# Nanobody substitutions against ribose-5-phosphate isomerase

Target, a bacterial ribose-5-phosphate isomerase: MGAKPRKRTTADAPVRHGHHHVYVIRLDGAVVSHKSFRDANPQHHLLKACVYVGMTGLTPEERFRQHKRGYKSGKYVQQYGERLLPHLYDRYNPMTYREAVLREKRLTAHLRSLGFGVWQN

Starting nanobody, numbered sequentially along the chain: QVQLQESGGGLVQAGGSLRLSCAASGRTSSILFMGWFRQAPGKEREFVAAVLVSFGITYYADSVKGRFTISRDNAKNTVFLQMNSLKPEDTAVYYCAGILKSSSSDSDDYPVYWGKGTQVTVSS

Backbone model:
Amino acid sequence: MGAKPRKRTTADAPVRHGHHHVYVIRLDGAVVSHKSFRDANPQHHLLKACVYVGMTGLTPEERFRQHKRGYKSGKYVQQYGERLLPHLYDRYNPMTYREAVLREKRLTAHLRSLGFGVWQN
Amino acid sequence: QVQLQESGGGLVQAGGSLRLSCAASGRTSSILFMGWFRQAPGKEREFVAAVLVSFGITYYADSVKGRFTISRDNAKNTVFLQMNSLKPEDTAVYYCAGILKSSSSDSDDYPVYWGKGTQVTVSS
Repeated sequence: MGAKPRKRTTADAPVRHGHHHVYVIRLDGAVVSHKSFRDANPQHHLLKACVYVGMTGLTPEERFRQHKRGYKSGKYVQQYGERLLPHLYDRYNPMTYREAVLREKRLTAHLRSLGFGVWQN
Repeated sequence: QVQLQESGGGLVQAGGSLRLSCAASGRTSSILFMGWFRQAPGKEREFVAAVLVSFGITYYADSVKGRFTISRDNAKNTVFLQMNSLKPEDTAVYYCAGILKSSSSDSDDYPVYWGKGTQVTVSS
């Protein structure tokens, strides 16, 4: 019989594998002037921020810099992106590619359920 | 910064109408939305209606759609809430709100200015 894996305690941080990250960028509220943004966000609560949710094989900080300089920028992110909101995503990173794809969808849905306006590509 | 002054509240019988006004003054150029929230005793403040000031696009809570109409005057610093077919459930303090476009603060959400509120009472 092989040795059992060491049991994880509640004090241990989860061991995460992979090099992919989800991230959230706060957008300037003027983004609501765009019909495509409004159509994607019929339940946006007007007191809640507008955000972009993305996934990357880079750090969120490096990917944000790419957005702002126009390299493969997400729609609205170069023009309206203001800053990262790490408290909304740090706990999930890093992940495998497949995990990040799923997390991006779940995070988008979760933020919309809290009333945020959300854009994702 | 921004000051908001409501007027037009009062007592009305069910089925009646009222028109609320909210005048904005001060540094109004940064306002993204102007609108109305309401709060009944013992309840949380709830969204009623808003207009996206640059484009005139309107938003309504489901509970007021078809009965309430938000509009903005040509001066763009005053919004109105026409409340028709009023019900006792509409009884509340109505607050004007101005929601700003952006802020340099660390807050996730946009800053909001509130008026002092105006009482609307709908008797059955």

All structures and outcomes here are computed predictions, not measurements.

## I57A/D108Y

Predicted affinity goes down with I57A/D108Y, so the starting design remains the incumbent, the best design so far.

In the binder's CDR3, D108 rests against target H87 and hydrogen-bonds to it. Tyrosine preserves both interactions, reaches target L88 and F116, and adds a backbone bond with target A49. Elsewhere, however, the loop loses hydrogen bonds to target G29 and R83, which may outweigh the gains. Binder position 57, in CDR2, only grazes target R38 before and after, but its share of the result cannot be separated out.

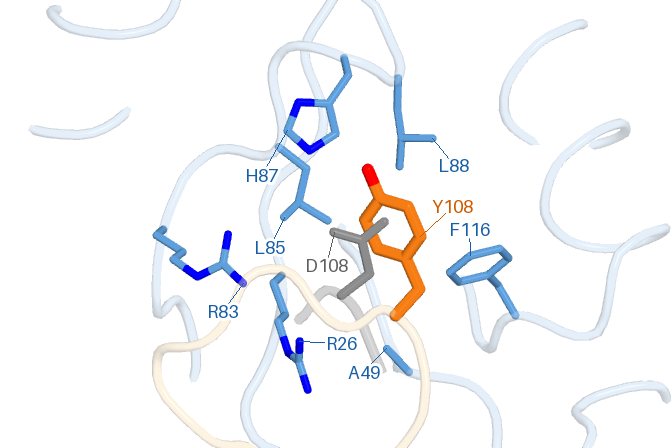
D108Y, with the old side chain in gray, the new one in orange, and target residues including H87, L88 and F116 in blue. Dashes in these pictures mark polar contacts in a single prediction; the text follows the consensus of the predictions, so the two can differ.

## Y59R/D108W

Following Y59R/D108W, modelled binding is reduced, and neither substitution is kept.

In CDR2, arginine maintains the tyrosine's contact with target L46 and adds a hydrogen bond to the backbone of target H44. Binder W108 gains a backbone bond with target A49 and lies against L88 and F116, but gives up H87. CDR3 also loses bonds to target R83 and packing against K48. Bulk at binder position 108 may unsettle the loop, although neither aromatic substitution is tested alone.

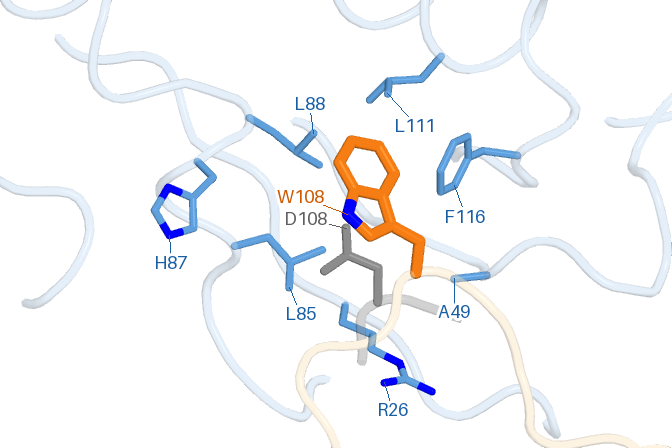
D108W among target residues including A49, H87, L88 and F116.

## Y110L

The Y110L variant is predicted to engage the target more strongly and becomes the incumbent.

Binder Y110, in CDR3, hydrogen-bonds to the target backbone at L27, G29 and C50. Leucine has no hydroxyl and forfeits those bonds. It stays against target K48 and A49 while gaining side-chain contact and a backbone bond with L47. Nearby, binder D106 meets target L85, binder D108 pairs its backbone with target A49, and the bonding to target R83 shifts along the loop. The smaller side chain plausibly lets CDR3 seat itself better.

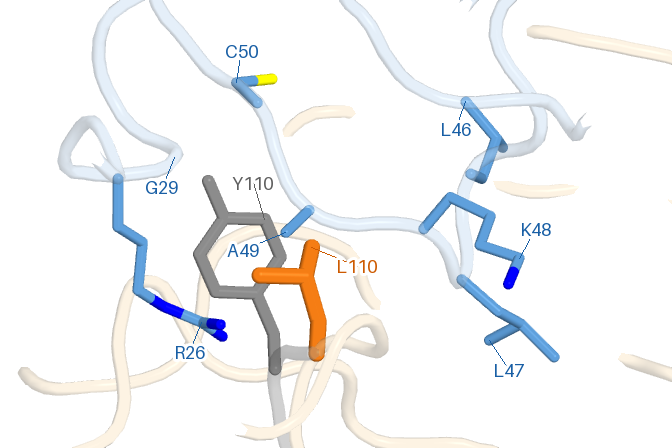
Y110L beside target G29, L47, K48, A49 and C50.

## K101F/S102K

K101F/S102K is predicted to make a worse binder, leaving the Y110L incumbent in place.

Both positions lie in CDR3. Phenylalanine retains the backbone bond with target G29 and adds packing there. Lysine replaces the serine's hydrogen bond to target E82 with salt bridges to D28 and E82. Meanwhile, binder S104 loses its bond to target R83, and binder L110 leaves target K48. Exposed salt bridges often gain little because their charges must shed water, so these may not repay the losses.

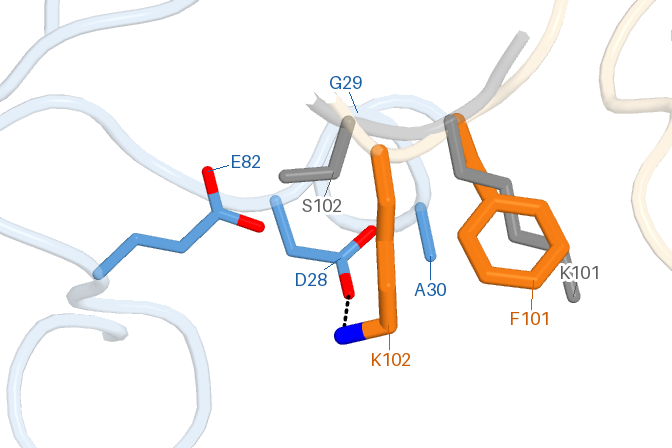
K101F/S102K with target D28, G29, A30 and E82.

## D109Q

Essentially no effect on affinity is expected from D109Q, and the incumbent stands.

Binder D109, in CDR3, forms a salt bridge with target K48 and a backbone-mediated hydrogen bond to target R26. Neutral glutamine makes neither and only skims the surface. Since losing them costs so little, these interactions probably contribute less than their tidy geometry suggests.

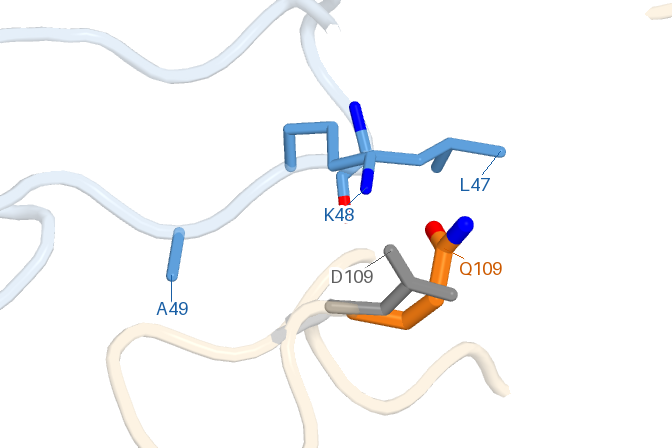
D109Q near target L47, K48 and A49.

## L32Y

Predicted affinity falls sharply with L32Y, which is discarded.

Binder L32, in CDR1, fits against G29 and V32 on a target helix. Tyrosine touches target G29 and A30 instead, leaving V32. CDR2 picks up contact with target S33, but CDR3 loses its bonds to target G29 and R83 and its contact with L85. A long, rigid ring seems to fit this spot poorly, with consequences that spread to the neighboring loops.

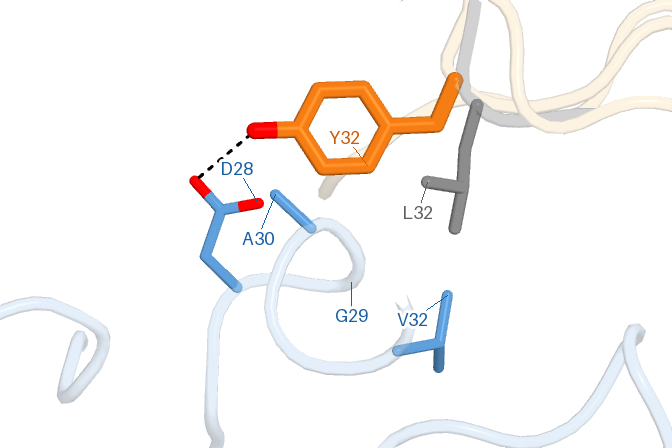
L32Y next to target D28, G29, A30 and V32.

## L32A/L52F

After L32A/L52F, computed binding is weaker, so both leucines stay.

Alanine at binder position 32 is too short to hold any lasting contact with the target. In CDR2, L52 touches target V32, and phenylalanine extends that footprint to A30 and S33. Binder D106 also comes away from target L85. The larger ring may fail to replace what the CDR1 leucine supplies, or it may carry a cost of its own.

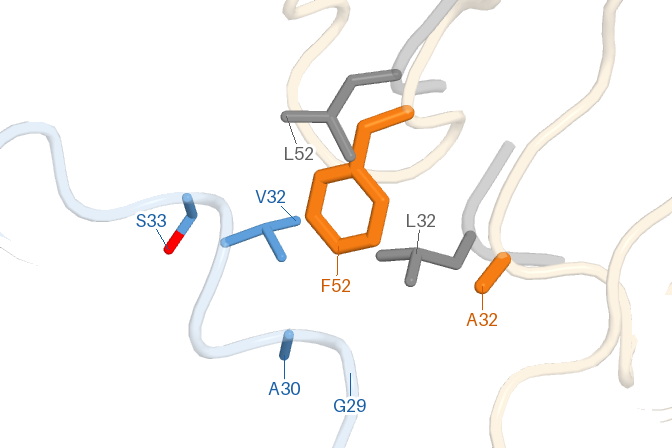
L32A/L52F with target G29, A30, V32 and S33.

## S105W

Predicted engagement of the target wanes in the S105W variant, and the incumbent is unchanged.

This CDR3 serine sits at the fringe of the interface, brushing target R26 and R83. Tryptophan offers a large hydrophobic surface, yet it too merely brushes R83. Binder L52 gains contact with target S33, while contacts at target V32, L85 and K48 are lost. The ring apparently disturbs the fit without finding anywhere to bury itself.

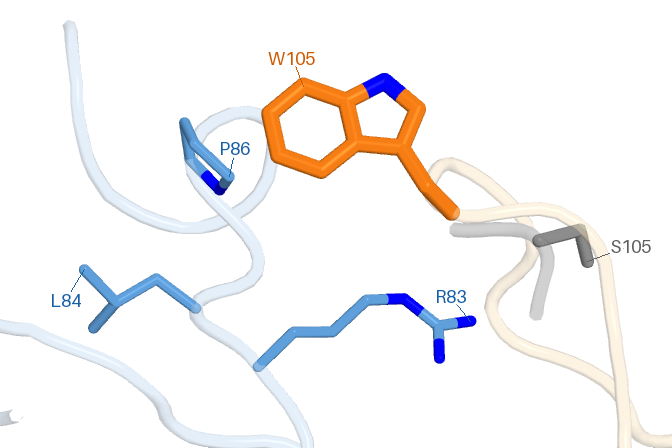
S105W near target R83, L84 and P86.

## L52R

L52R is expected to give a far worse binder and is not carried forward.

Binder L52 makes a hydrophobic contact with target V32. With arginine, the complex cannot be modelled reliably, so there are no new contacts to interpret. A reasonable guess is that a long, charged side chain is poorly tolerated against this nonpolar part of the helix.

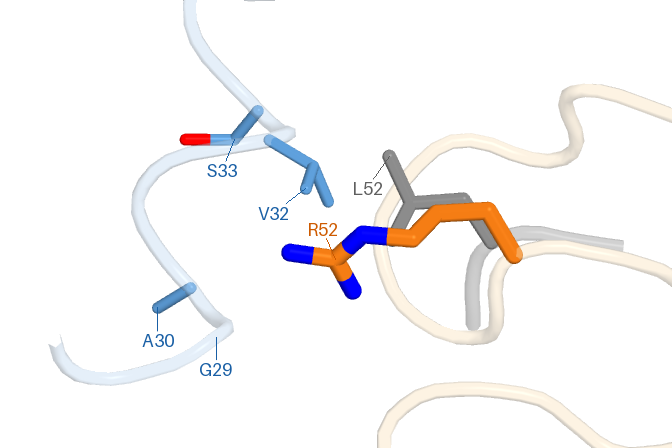
L52R with target G29, A30, V32 and S33.

## F33Y/S104P

The predicted effect of F33Y/S104P on affinity is beneficial, and both substitutions join Y110L in the incumbent.

In CDR1, F33 touches target V32 and L46, whereas tyrosine touches only L46. In CDR3, proline gives up the serine's backbone-mediated bond to target R83. Binder I99 regains contact with target L46, while binder Y59 and L110 lose target L46 and K48, respectively. These contacts do not explain the improvement. Proline might stiffen the loop in a useful shape, but neither substitution can be credited alone.

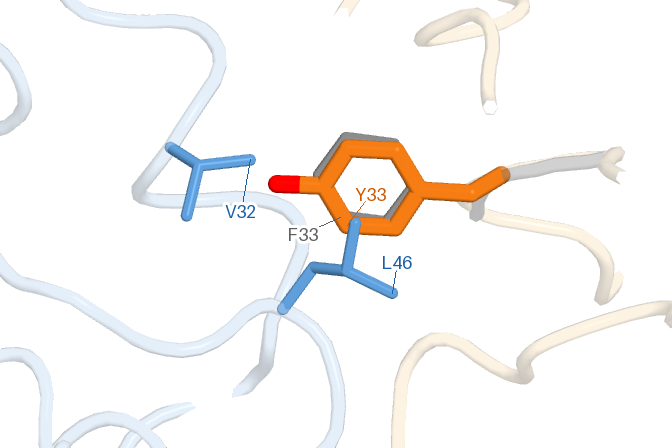
F33Y beside target V32 and L46.

## S103Q

S103Q lowers predicted affinity, so the serine is retained.

Binder S103, in CDR3, makes a backbone-mediated hydrogen bond to R83 on a target strand. Glutamine loses that bond and scarcely reaches the arginine. Binder S102 gains contact with target D28, but binder D106 parts from target L85. A small side chain may be what allows this stretch of loop to lie close to the strand.

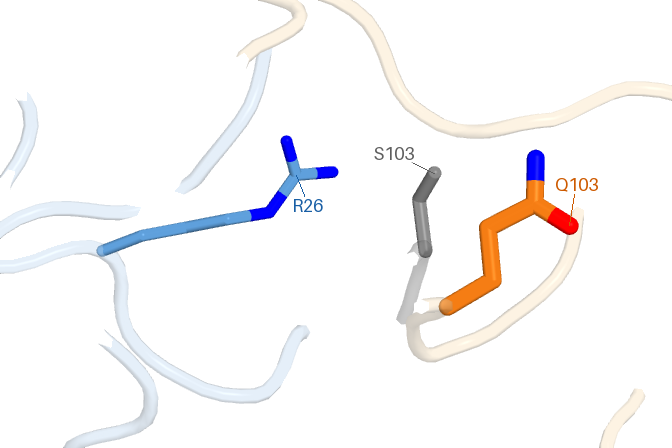
S103Q near target R26.

## K101Y

With K101Y, modelled binding is greatly reduced, and the incumbent holds.

The backbone bond between binder position 101 and target G29 survives, and the ring adds contact with target A30. Nothing in these contacts accounts for so large a drop. Both aromatic replacements tried here remove a positive charge near the target's acidic D28, which might matter, although the phenylalanine variant also fares worse despite adding a lysine next door.

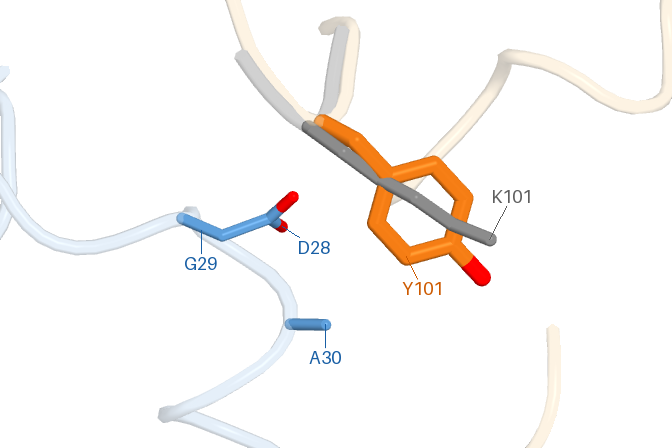
K101Y alongside target D28, G29 and A30.

## D108K

Target engagement is predicted to weaken steeply in the D108K variant, which is set aside.

In the incumbent, binder D108 hydrogen-bonds to target H87, touches F116 and pairs its backbone with A49. Lysine keeps the latter interactions and reaches target L88, but loses the H87 bond. Binder D109 also loses its bond to target R26. Reversing the charge near that arginine may be especially costly. The H87 bond is probably only part of the aspartate's value, since the earlier tyrosine variant keeps it and still falls behind.

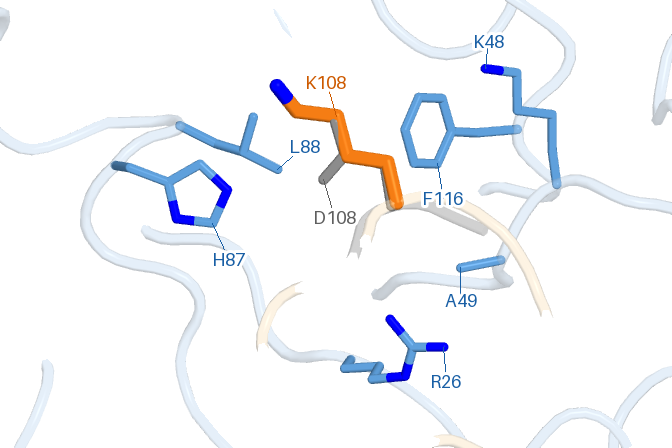
D108K among target residues including R26, H87, L88 and F116.

## I99P

I99P probably makes a poorer binder, according to the prediction, so isoleucine stays.

Binder I99, near the start of CDR3, spans L46 and L47 on a target loop. Proline reaches only L47, and binder L110 shifts its packing from target A49 to K48. Reduced hydrophobic coverage could explain the loss, as could the constraint that proline places on the backbone.

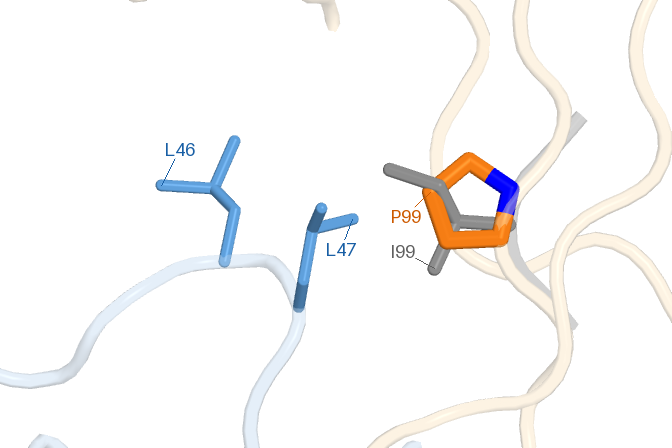
I99P beside target L46 and L47.

## F55L

F55L has a favorable effect on computed affinity and enters the incumbent.

By this stage, binder F55 in CDR2 makes only glancing contact with target S33. Leucine settles against that serine, with no other contacts changing. The smaller, branched side chain probably follows the helix surface more closely than the flat ring does.

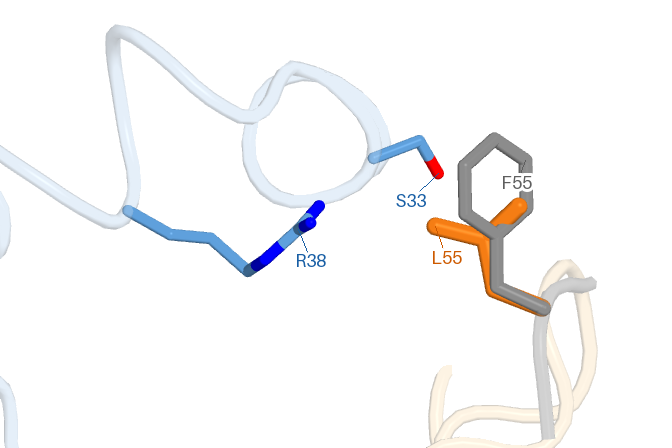
F55L with target S33 and R38.

## S107D/L110N

Predicted affinity stays about level with S107D/L110N, so the pair is not adopted.

Binder D107 keeps the serine's backbone-mediated bond to target R26, adds a salt bridge with R83, and lies against L85 and H87. Binder N110 preserves the leucine's packing and backbone bond with target L47, trading contact with A49 for hydrogen bonds to the backbone of L46 and K48. Binder D106 gains bonds to target R26 and R83 but leaves L85, and binder S105 loses its bond to target R83. The added polar interactions may simply balance the lost contacts and the cost of displacing water.

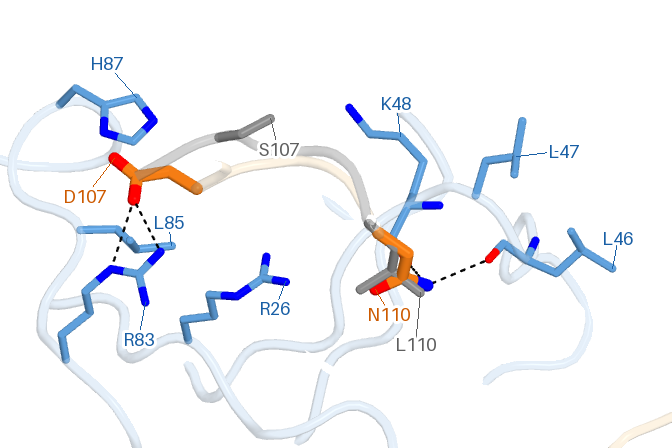
S107D/L110N with target residues including R26, L47, K48, R83 and H87.

## What this target wants from a binder

The best design overall carries F33Y/F55L/S104P/Y110L. It is predicted to bind far better than the starting nanobody, and its interface is modelled with confidence.

Final sequence: QVQLQESGGGLVQAGGSLRLSCAASGRTSSILYMGWFRQAPGKEREFVAAVLVSLGITYYADSVKGRFTISRDNAKNTVFLQMNSLKPEDTAVYYCAGILKSSPSDSDDLPVYWGKGTQVTVSS

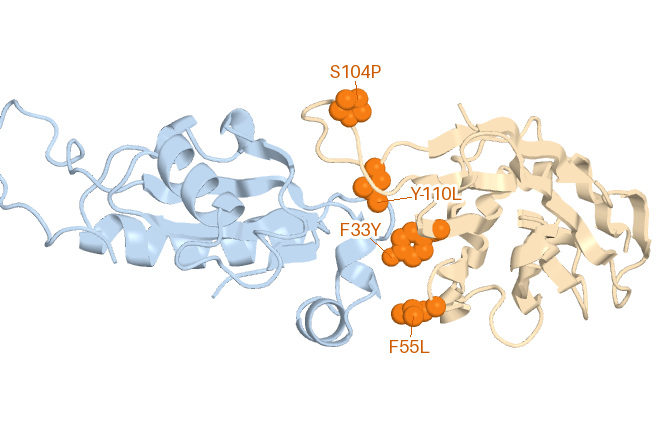
The whole final complex, with the target in pale blue, the binder in pale orange and the side chains of F33Y/F55L/S104P/Y110L as orange spheres.

The predictions favor hydrophobic cover for the target's loop leucines. Binder Y33 and framework F47 meet target L46, while binder I99, L110 and framework F37 meet target L47. Leucine is preferred to tyrosine at binder position 110, and asparagine is tolerated there in the company of S107D.

Along the target helix from G29 to S33, they favor medium-sized aliphatic side chains, with leucine at binder positions 32, 52 and 55. Binder S54 adds a hydrogen bond to target S33, and binder position 101, whose backbone pairs with target G29, does best as lysine.

In the middle of CDR3, they favor compact residues that preserve hydrogen bonds to target R26, E82 and R83: serines at binder positions 102, 103, 105 and 107. Binder P104 is supported only together with Y33. Aspartate is preferred at binder position 108, facing target H87, whereas the salt bridge from binder D109 appears dispensable.

The substitutions to avoid most, as modelled, are tyrosine at binder position 32 or 101 and positive charge at 52 or 108. Proline at 99 and larger side chains at 103 or 105 are also disfavored. Across these variants, a close fit tends to serve predicted binding better than added bulk.